# Nanobody designs against a Planctomycetota J domain-containing protein

The target was a J domain-containing protein from Planctomycetota.

Target sequence: MTMKQDPYELLGIERTFEIDPDLLQKRYVALSAQHHPDKFVDPIEQMDAAEMSSSINTAFQSLKDDELRANVLLELMGGPTKEQDKSLPPTLLMEMMEVREEMEEAVEQKNNDVVQKLRQWAIEEREEYLGMLGQLFAKIGKDQVTEEQGKQIRLHLNSLRYIERMLEQTPEEV

Starting nanobody, numbered sequentially along the chain: QVQLQESGGGLVQAGGSLRLSCAASGNTSRIYTMGWYRQAPGKEREFVAAITYRGRTEYADSVKGRFTISRDNAKNTVYLQMNSLKPEDTAVYYCASASLLYWGQGTQVTVSS

Modelled complex:
């Protein structure tokens, strides 16, 4: 499937991994107001405005989140999607299985100290992945990725997804 | 900040043995699972062995039965005992965290026929 529309282009934001969140918010608000269906009387124009408003919101959500933005950017640069390359380091799978077992034990025992330690570990790993992704994207600049660059970024993004899933699926405290 | 340092590489005759060490220093609470990868000239880096904090191990098929990974959590050190070495085991061996975010500088292992 082709990408419906480049969210950077729609919002008028430079195509980079690092973005100014205030500029992103301002562009979102301005474009949403401009295309609000309530500004139109004709039913066809109202439907067109609603479709554009939906596209603007989708673009905003895709660039607001660091993980989503990295995935979008990689695809725009010609790199593989998650569906095209599901690679993970075997060692990461081992680690995540053991960490999840330890988390489940801690939740069952209501051991908040261990729950917090493991969540803090995951938060720090997330930040390290995002830092590495930023360095990799900055090195490539505005070029398309090579096959090797795309595989490397995809591997880190697939790994980051496991860290994010752990944070999403575990309690913040017990 | 985590640093990984390999040692124990060298030249050995086919059929011989070597023991590699990987010492972790710095903020080692970030290192849960550690592993060994290797890279022969002109080839991509490949998985060799890994061990979790609780001692669960995995091995590449090519080294099963010949290599044994172990760890000393008090010293933040992981070991790779390599027995029955073959010329195809010749490579630079790297210690790495499970995430592949932290790597050592590598140690050369050369197995002569």

Every structure and outcome here came from a model prediction, not an experiment.

## CDR1 and CDR3 against the target helices

Design 1 combined the binder mutations R30Q, L100M, L101Y and Y102H. In the starting nanobody, its parent, R30 formed salt bridges with target E124, E125 and E128. L100 rested on target P89, L101 lay against target E128, Y129 and M132, and Y102 grazed target E128. Adding these mutations was predicted to make binding far weaker. The model could not place the binder reliably, so no contacts explained the loss.

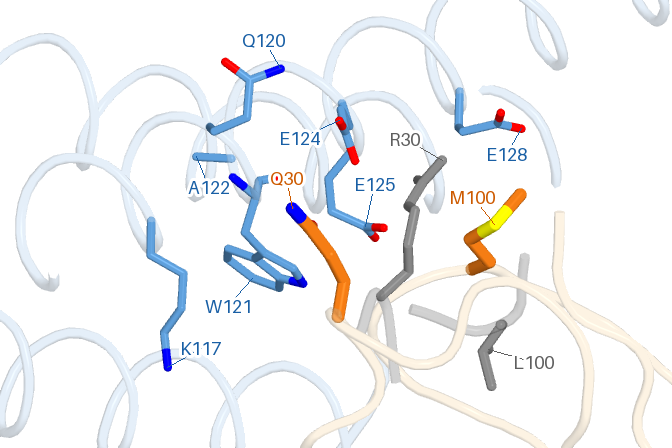
R30Q and L100M overlaid on the parent's pose near target E124, E125 and E128, with old side chains gray, new ones orange and target residues blue. Throughout, dashed lines are the polar contacts of just the one model drawn; a bond that most other predictions lack is treated as absent in the text.

Design 2 carried T33H. The threonine sat against target E95 and hydrogen-bonded to it through the backbone. Owing to this mutation, the modelled complex weakened. Histidine touched target E95 and E98 but lacked the hydrogen bond, and binder Y32 lost its contact with E95. The ring probably needed too much room for CDR1 to stay seated.

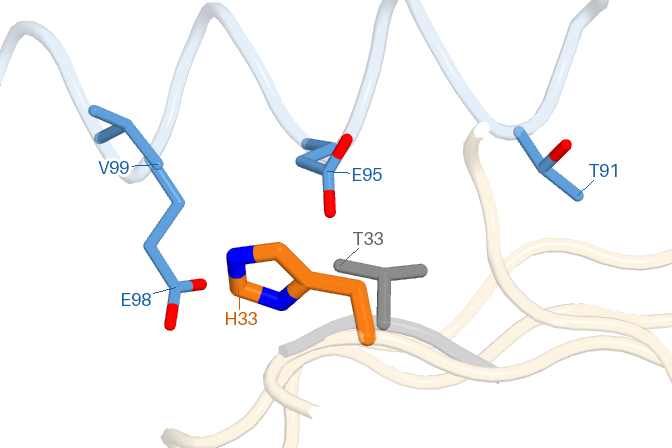
T33H beside target E95 and E98.

Design 3 brought together S29A, R30D, Y32K and S99M. S29 brushed target W121, R30 held the glutamate cluster, Y32 covered target E95 and V99, and S99 made a backbone hydrogen bond to target Y129. Relative to the parent, predicted binding stayed about the same, and the parent was kept. D30 faced the like charge of target E124, while M99 kept the backbone bond and reached target L92 and I163. The added hydrophobic contact may have offset the lost salt bridges.

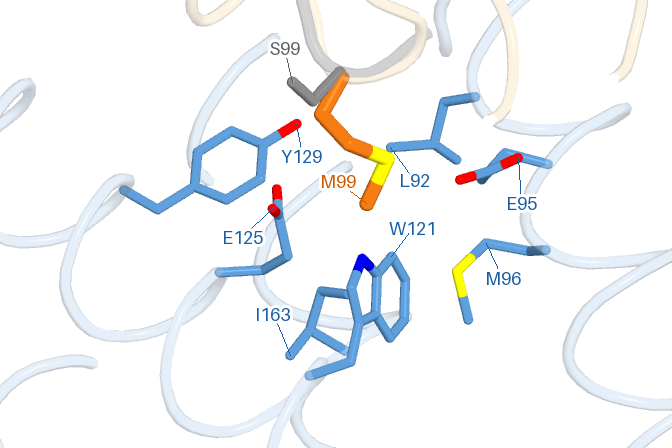
S99M among target L92, Y129 and I163.

Design 4 concerned A98N, at an alanine that nestled against target T91 and E95 with a backbone hydrogen bond to T91. The mutation hurt predicted binding. Asparagine kept only the E95 contact, suggesting that the larger side chain displaced the backbone from T91.

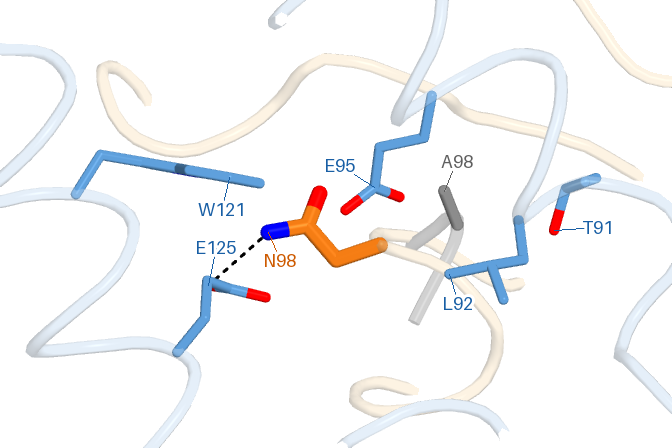
A98N near target T91, L92 and E95.

Design 5 paired R30D with A98S, changing the arginine at the target's glutamate cluster and the alanine beside target T91 and E95. With both added, binding was expected to be weaker. Serine preserved the alanine's contacts and hydrogen-bonded to target E95, but D30 sat close to target E128. Charge repulsion was a plausible cause, although neither mutation was tested alone.

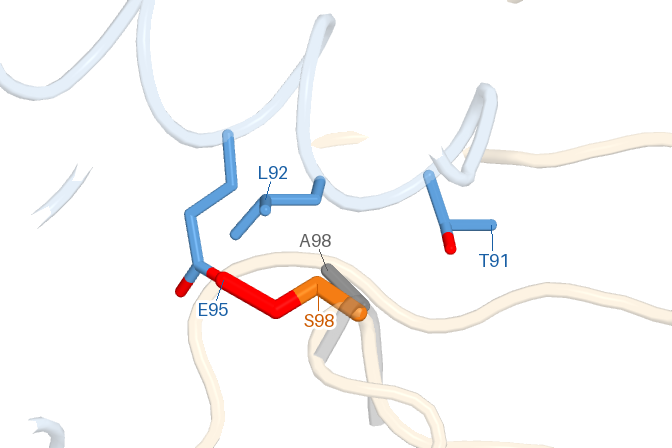
A98S with target T91, L92 and E95.

## The acidic surface around the three loops

Design 6 introduced E58K and Y102H. E58 leaned on target M94, and Y102 only skimmed target E128. With this pair, the modelled complex strengthened, and the design became the parent. K58 stayed on M94, while H102 hydrogen-bonded to E128. Binder R54 also gained a salt bridge to target E101, and binder A98 a backbone bond to target L92. Both the new bonds and a more positive charge near an acidic target could have helped.

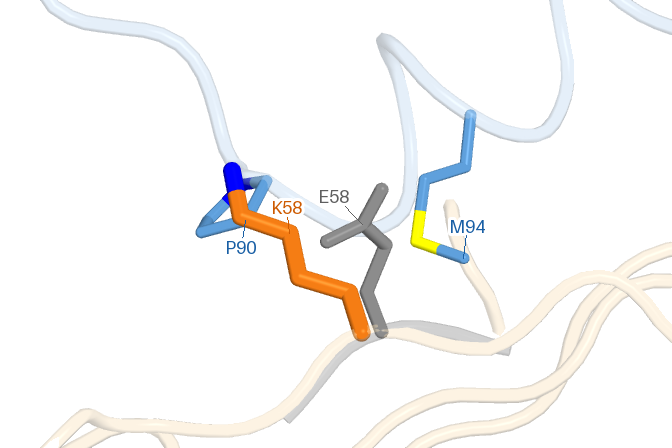
E58K next to target P90 and M94.

Design 7 made the single mutation Y32R. In the new parent, the tyrosine lay across target E95, V99 and W121. Against that parent, computed binding improved, and R32 was carried forward. Arginine retained those contacts and added salt bridges to target E95 and E102. Binder T33 gained a hydrogen bond to E95 and binder R54 switched from target E101 to E102, though binder R56 lost a bridge to target E98. Arginine's long stem apparently stood in for the ring while its charged tip paired with the glutamates.

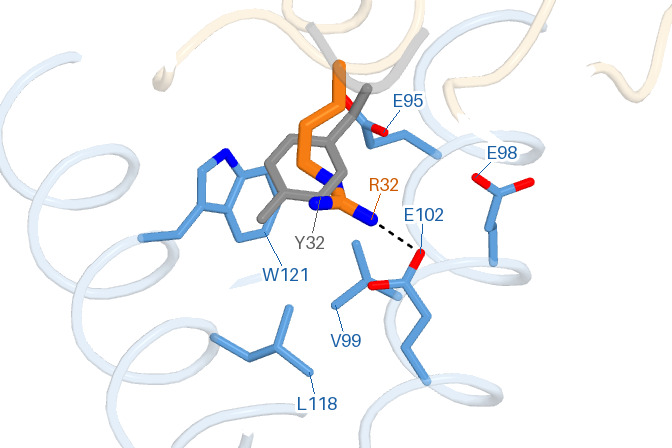
Y32R among target E95, V99, E102 and W121.

Design 8 combined T28I, R30G, Y53L and S99N. T28 had no lasting contact, and R30 bridged target E124, E125 and E128. Y53 and S99 made backbone hydrogen bonds to target E98 and Y129, respectively. This set helped predicted binding, and all four mutations passed into the parent. I28 remained free of steady contact, and L53 kept its backbone bond. G30 gave up the salt bridges but retained a backbone bond to target W121, while N99 added hydrogen bonds to E125 and E128. The R30 bridges thus seemed dispensable here, though no single mutation could be credited with the gain.

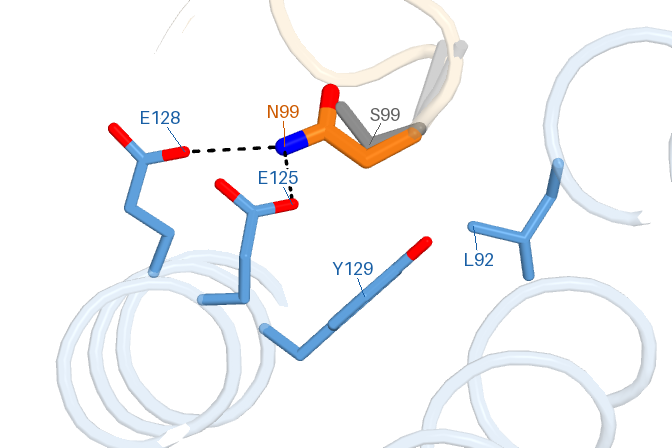
S99N near target E125, E128 and Y129.

## Around target T91, M94 and Y129

Design 9 carried A98Y. The alanine fitted against target T91 and E95, with backbone bonds to target T91 and L92. Adding tyrosine was predicted to make binding weaker. It kept those contacts and hydrogen-bonded to target W121 and E125, but binder G30 and R32 both lost their hold on W121, and R32 left target V99. The ring appeared to win its contacts at CDR1's expense.

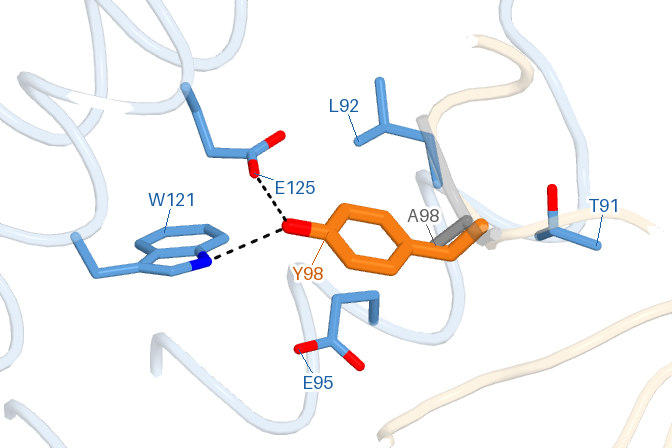
A98Y among target T91, E95, W121 and E125.

Design 10 paired K58G with L101I. K58 touched target M94, and L101 spanned target E128, Y129, M132 and H156. After these mutations, the modelled complex held about as well as before, and the parent stayed. G58 scarcely reached M94, I101 lost H156, and binder N99 lost its backbone bond to Y129, while binder H102 settled against E128. The lost contacts were presumably minor or compensated.

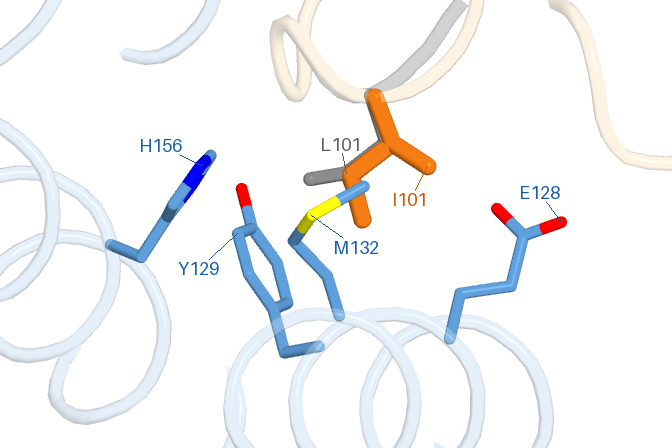
L101I beside target E128, Y129, M132 and H156.

Design 11 introduced T33Q and N99V. T33 hydrogen-bonded to target E95, and N99 to target E125, E128 and Y129. Compared with the parent, predicted binding deteriorated sharply. Q33 bonded to target T91 in place of E95, and binder Y37 lost T91. The new valine traded the glutamate bonds for contact with target P89 and L92. Glutamine may have disturbed the fit around T91, but its effect could not be separated from the valine's.

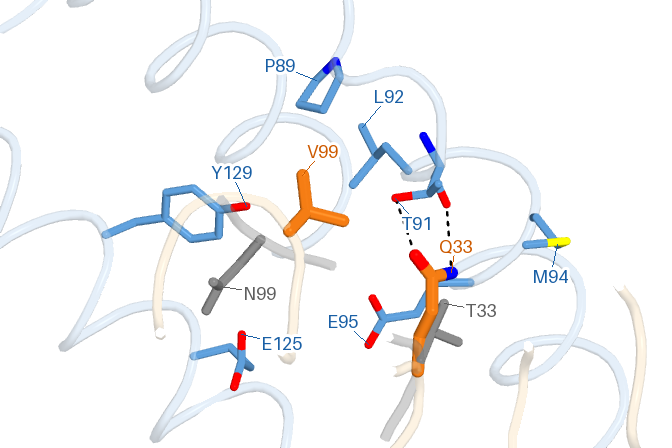
N99V and T33Q near target P89, T91, L92, E95 and Y129.

Design 12 turned to A50R, where the alanine's methyl group met target M94. This mutation badly hurt predicted binding. No dependable bound arrangement emerged, but a long, charged side chain was probably a poor fit for a close, nonpolar contact.

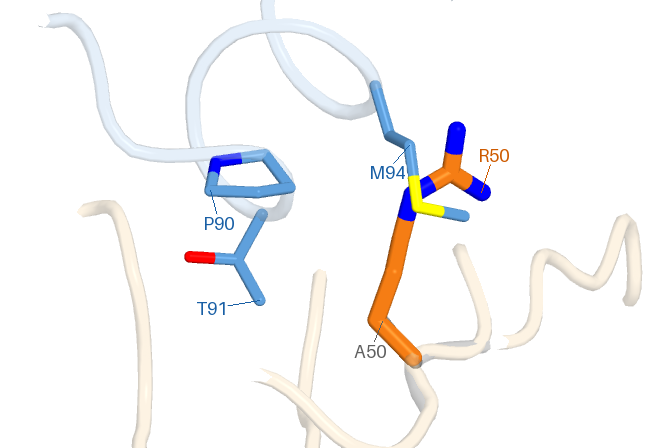
A50R overlaid on the parent's pose near target P90, T91 and M94.

## The loops facing target E95 and E128

Design 13 combined R32S and L101F. R32 bridged target E95 and E102 and lay on target V99 and W121, while L101 covered the patch around target Y129 and M132. Adding the pair was expected to weaken binding. F101 kept the leucine's partners, but S32 made only a backbone bond to E95. Binder L53 and R54 also lost their links to target E98 and E102, respectively. The contacts pointed toward the serine as the likelier cause.

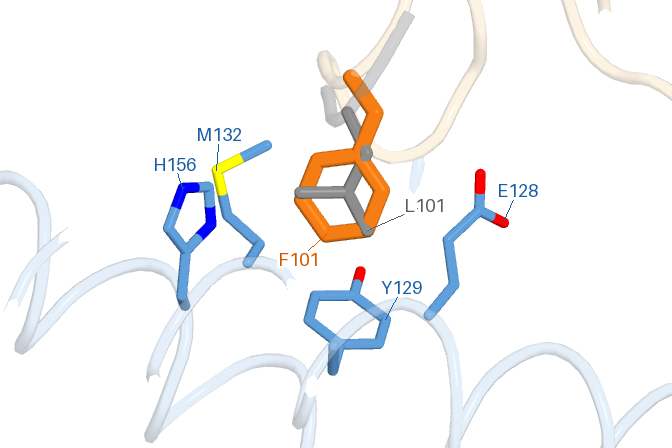
L101F against target E128, Y129, M132 and H156.

Design 14 carried N99S and L100I. The asparagine side chain bonded to target E125 and E128, and the leucine rested on target P89. With both changed, the computed complex was about as stable as before, and neither mutation was kept. S99 lost the glutamate bonds but held target Y129, while I100 added target L155 and H156. Either the changes balanced or neither mattered much.

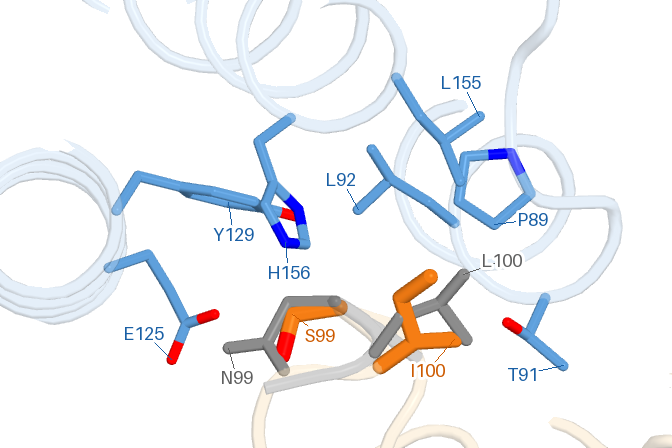
N99S and L100I near target P89, Y129, L155 and H156.

Design 15 paired S97R with N99P. S97 grazed target T91, and N99 bonded to target E125 and E128 and, through its backbone, to target Y129. Relative to the parent, predicted binding deteriorated. R97 formed salt bridges to both glutamates, but the Y129 bond disappeared, as did those from binder A98 to T91 and binder H102 to E128. Proline lacks an amide hydrogen and constrains the backbone, which may have cost more than the bridges returned.

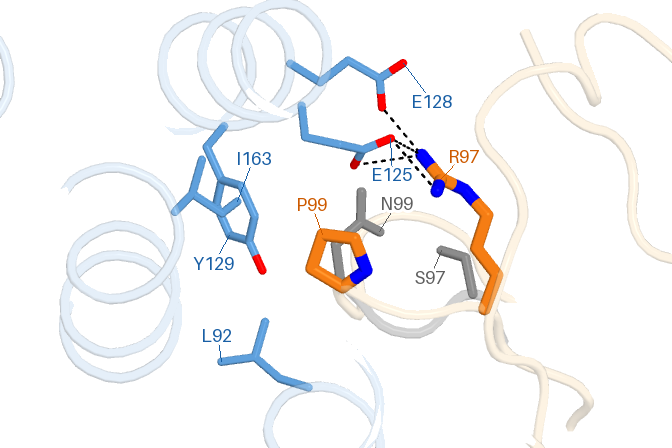
N99P and S97R beside target E125, E128 and Y129.

Design 16 concerned R32H and L100N, at the arginine bridging target E95 and E102 and the leucine on target P89. The pair made little difference to predicted binding, so the parent remained. H32 only brushed target E95 and W121, while N100 kept P89 and hydrogen-bonded to target T91. That bond may have compensated, but the contacts did not fully explain why losing the salt bridges cost so little.

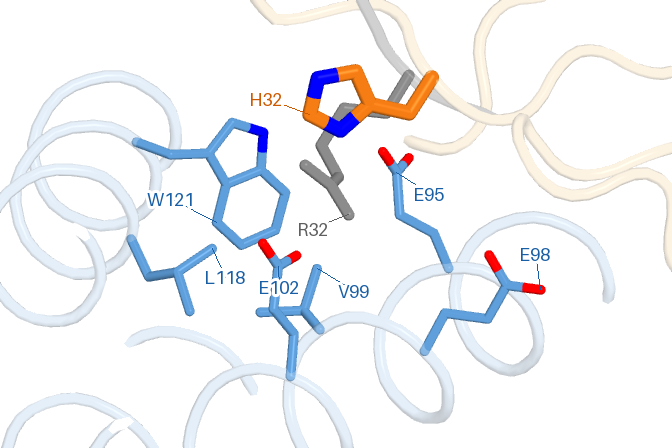
R32H near target E95, E102 and W121.

Design 17 combined G30I, R32Y, N99S and H102Y. G30 bonded to target W121, R32 to target E95 and E102, N99 to target E125 and E128, and H102 to E128. Adding these mutations was predicted to make binding much weaker. All of those bonds vanished, and binder R54 lost target E102. Three mutations restored starting residues without restoring R30, so the binder probably had too few partners left for the target's glutamates.

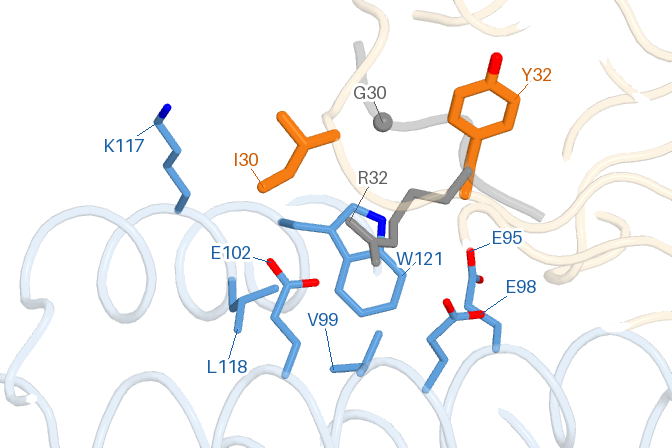
R32Y and G30I near target E95, E102 and W121.

Design 18 introduced R32E, T33K, A50L and R56N. R32 and T33 engaged target E95, A50 met target M94, and R56 bridged target E98 and E101. Owing to these mutations, the modelled complex weakened greatly. Its arrangement was too uncertain to assign contacts. Charge repulsion at binder position 32 and crowding at 33 and 50 were plausible contributors.

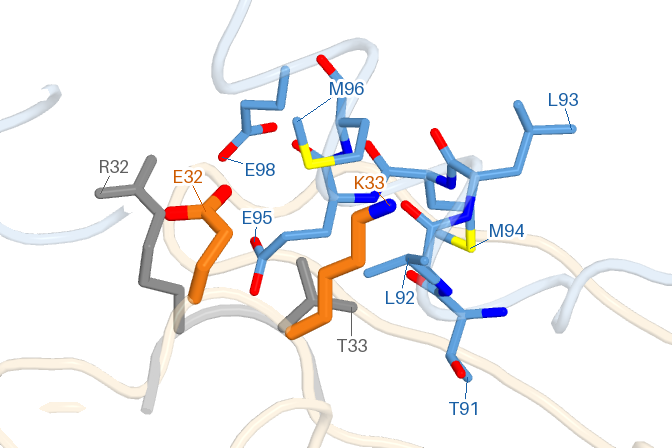
R32E and T33K overlaid on the parent's pose near target M94, E95 and E98.

## The whole interface

Design 8 was the best overall, with predicted binding far better than the starting nanobody's. It carried T28I, R30G, Y32R, Y53L, E58K, S99N and Y102H.

Final sequence: QVQLQESGGGLVQAGGSLRLSCAASGNISGIRTMGWYRQAPGKEREFVAAITLRGRTKYADSVKGRFTISRDNAKNTVYLQMNSLKPEDTAVYYCASANLLHWGQGTQVTVSS

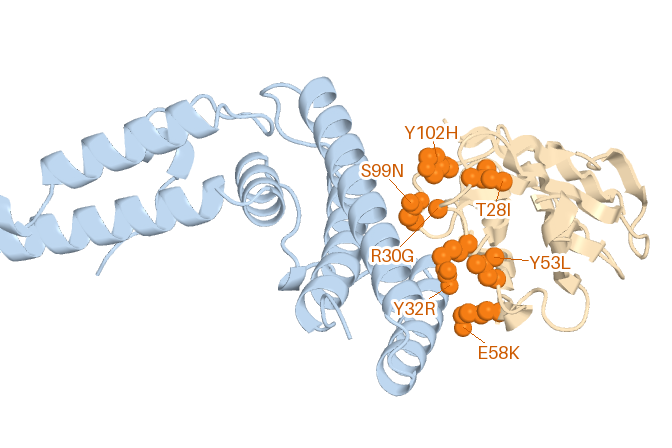
The final complex, with the target pale blue, the binder pale orange and side chains that differ from the start as orange spheres.

The predictions favored positive charges and hydrogen-bond donors facing this target's glutamate-rich helices. Arginine at binder position 32 was the only gain isolated by a single mutation, although histidine was tolerated there alongside L100N. Binder T52, R54 and R56 engaged the acidic stretch from target E98 to E105, and binder N99 and H102 served the patch at target E125 and E128.

The predictions also favored small side chains where the chains met closely: binder T33 at target E95, A50 at target M94, and A98 at target T91. Binder Y37 and F47, never varied, supported the contact around T91. Leucines suited binder positions 100 and 101, but these and position 58 accepted some substitutions in combination, and position 30 did not require arginine.

The changes to avoid, on these predictions, were larger residues at binder positions 33, 50 and 98. Acidic residues in CDR1 and proline or valine at 99 were also suspect, though seen only alongside other mutations. New contacts tended not to pay when they displaced neighboring residues or broke existing backbone hydrogen bonds.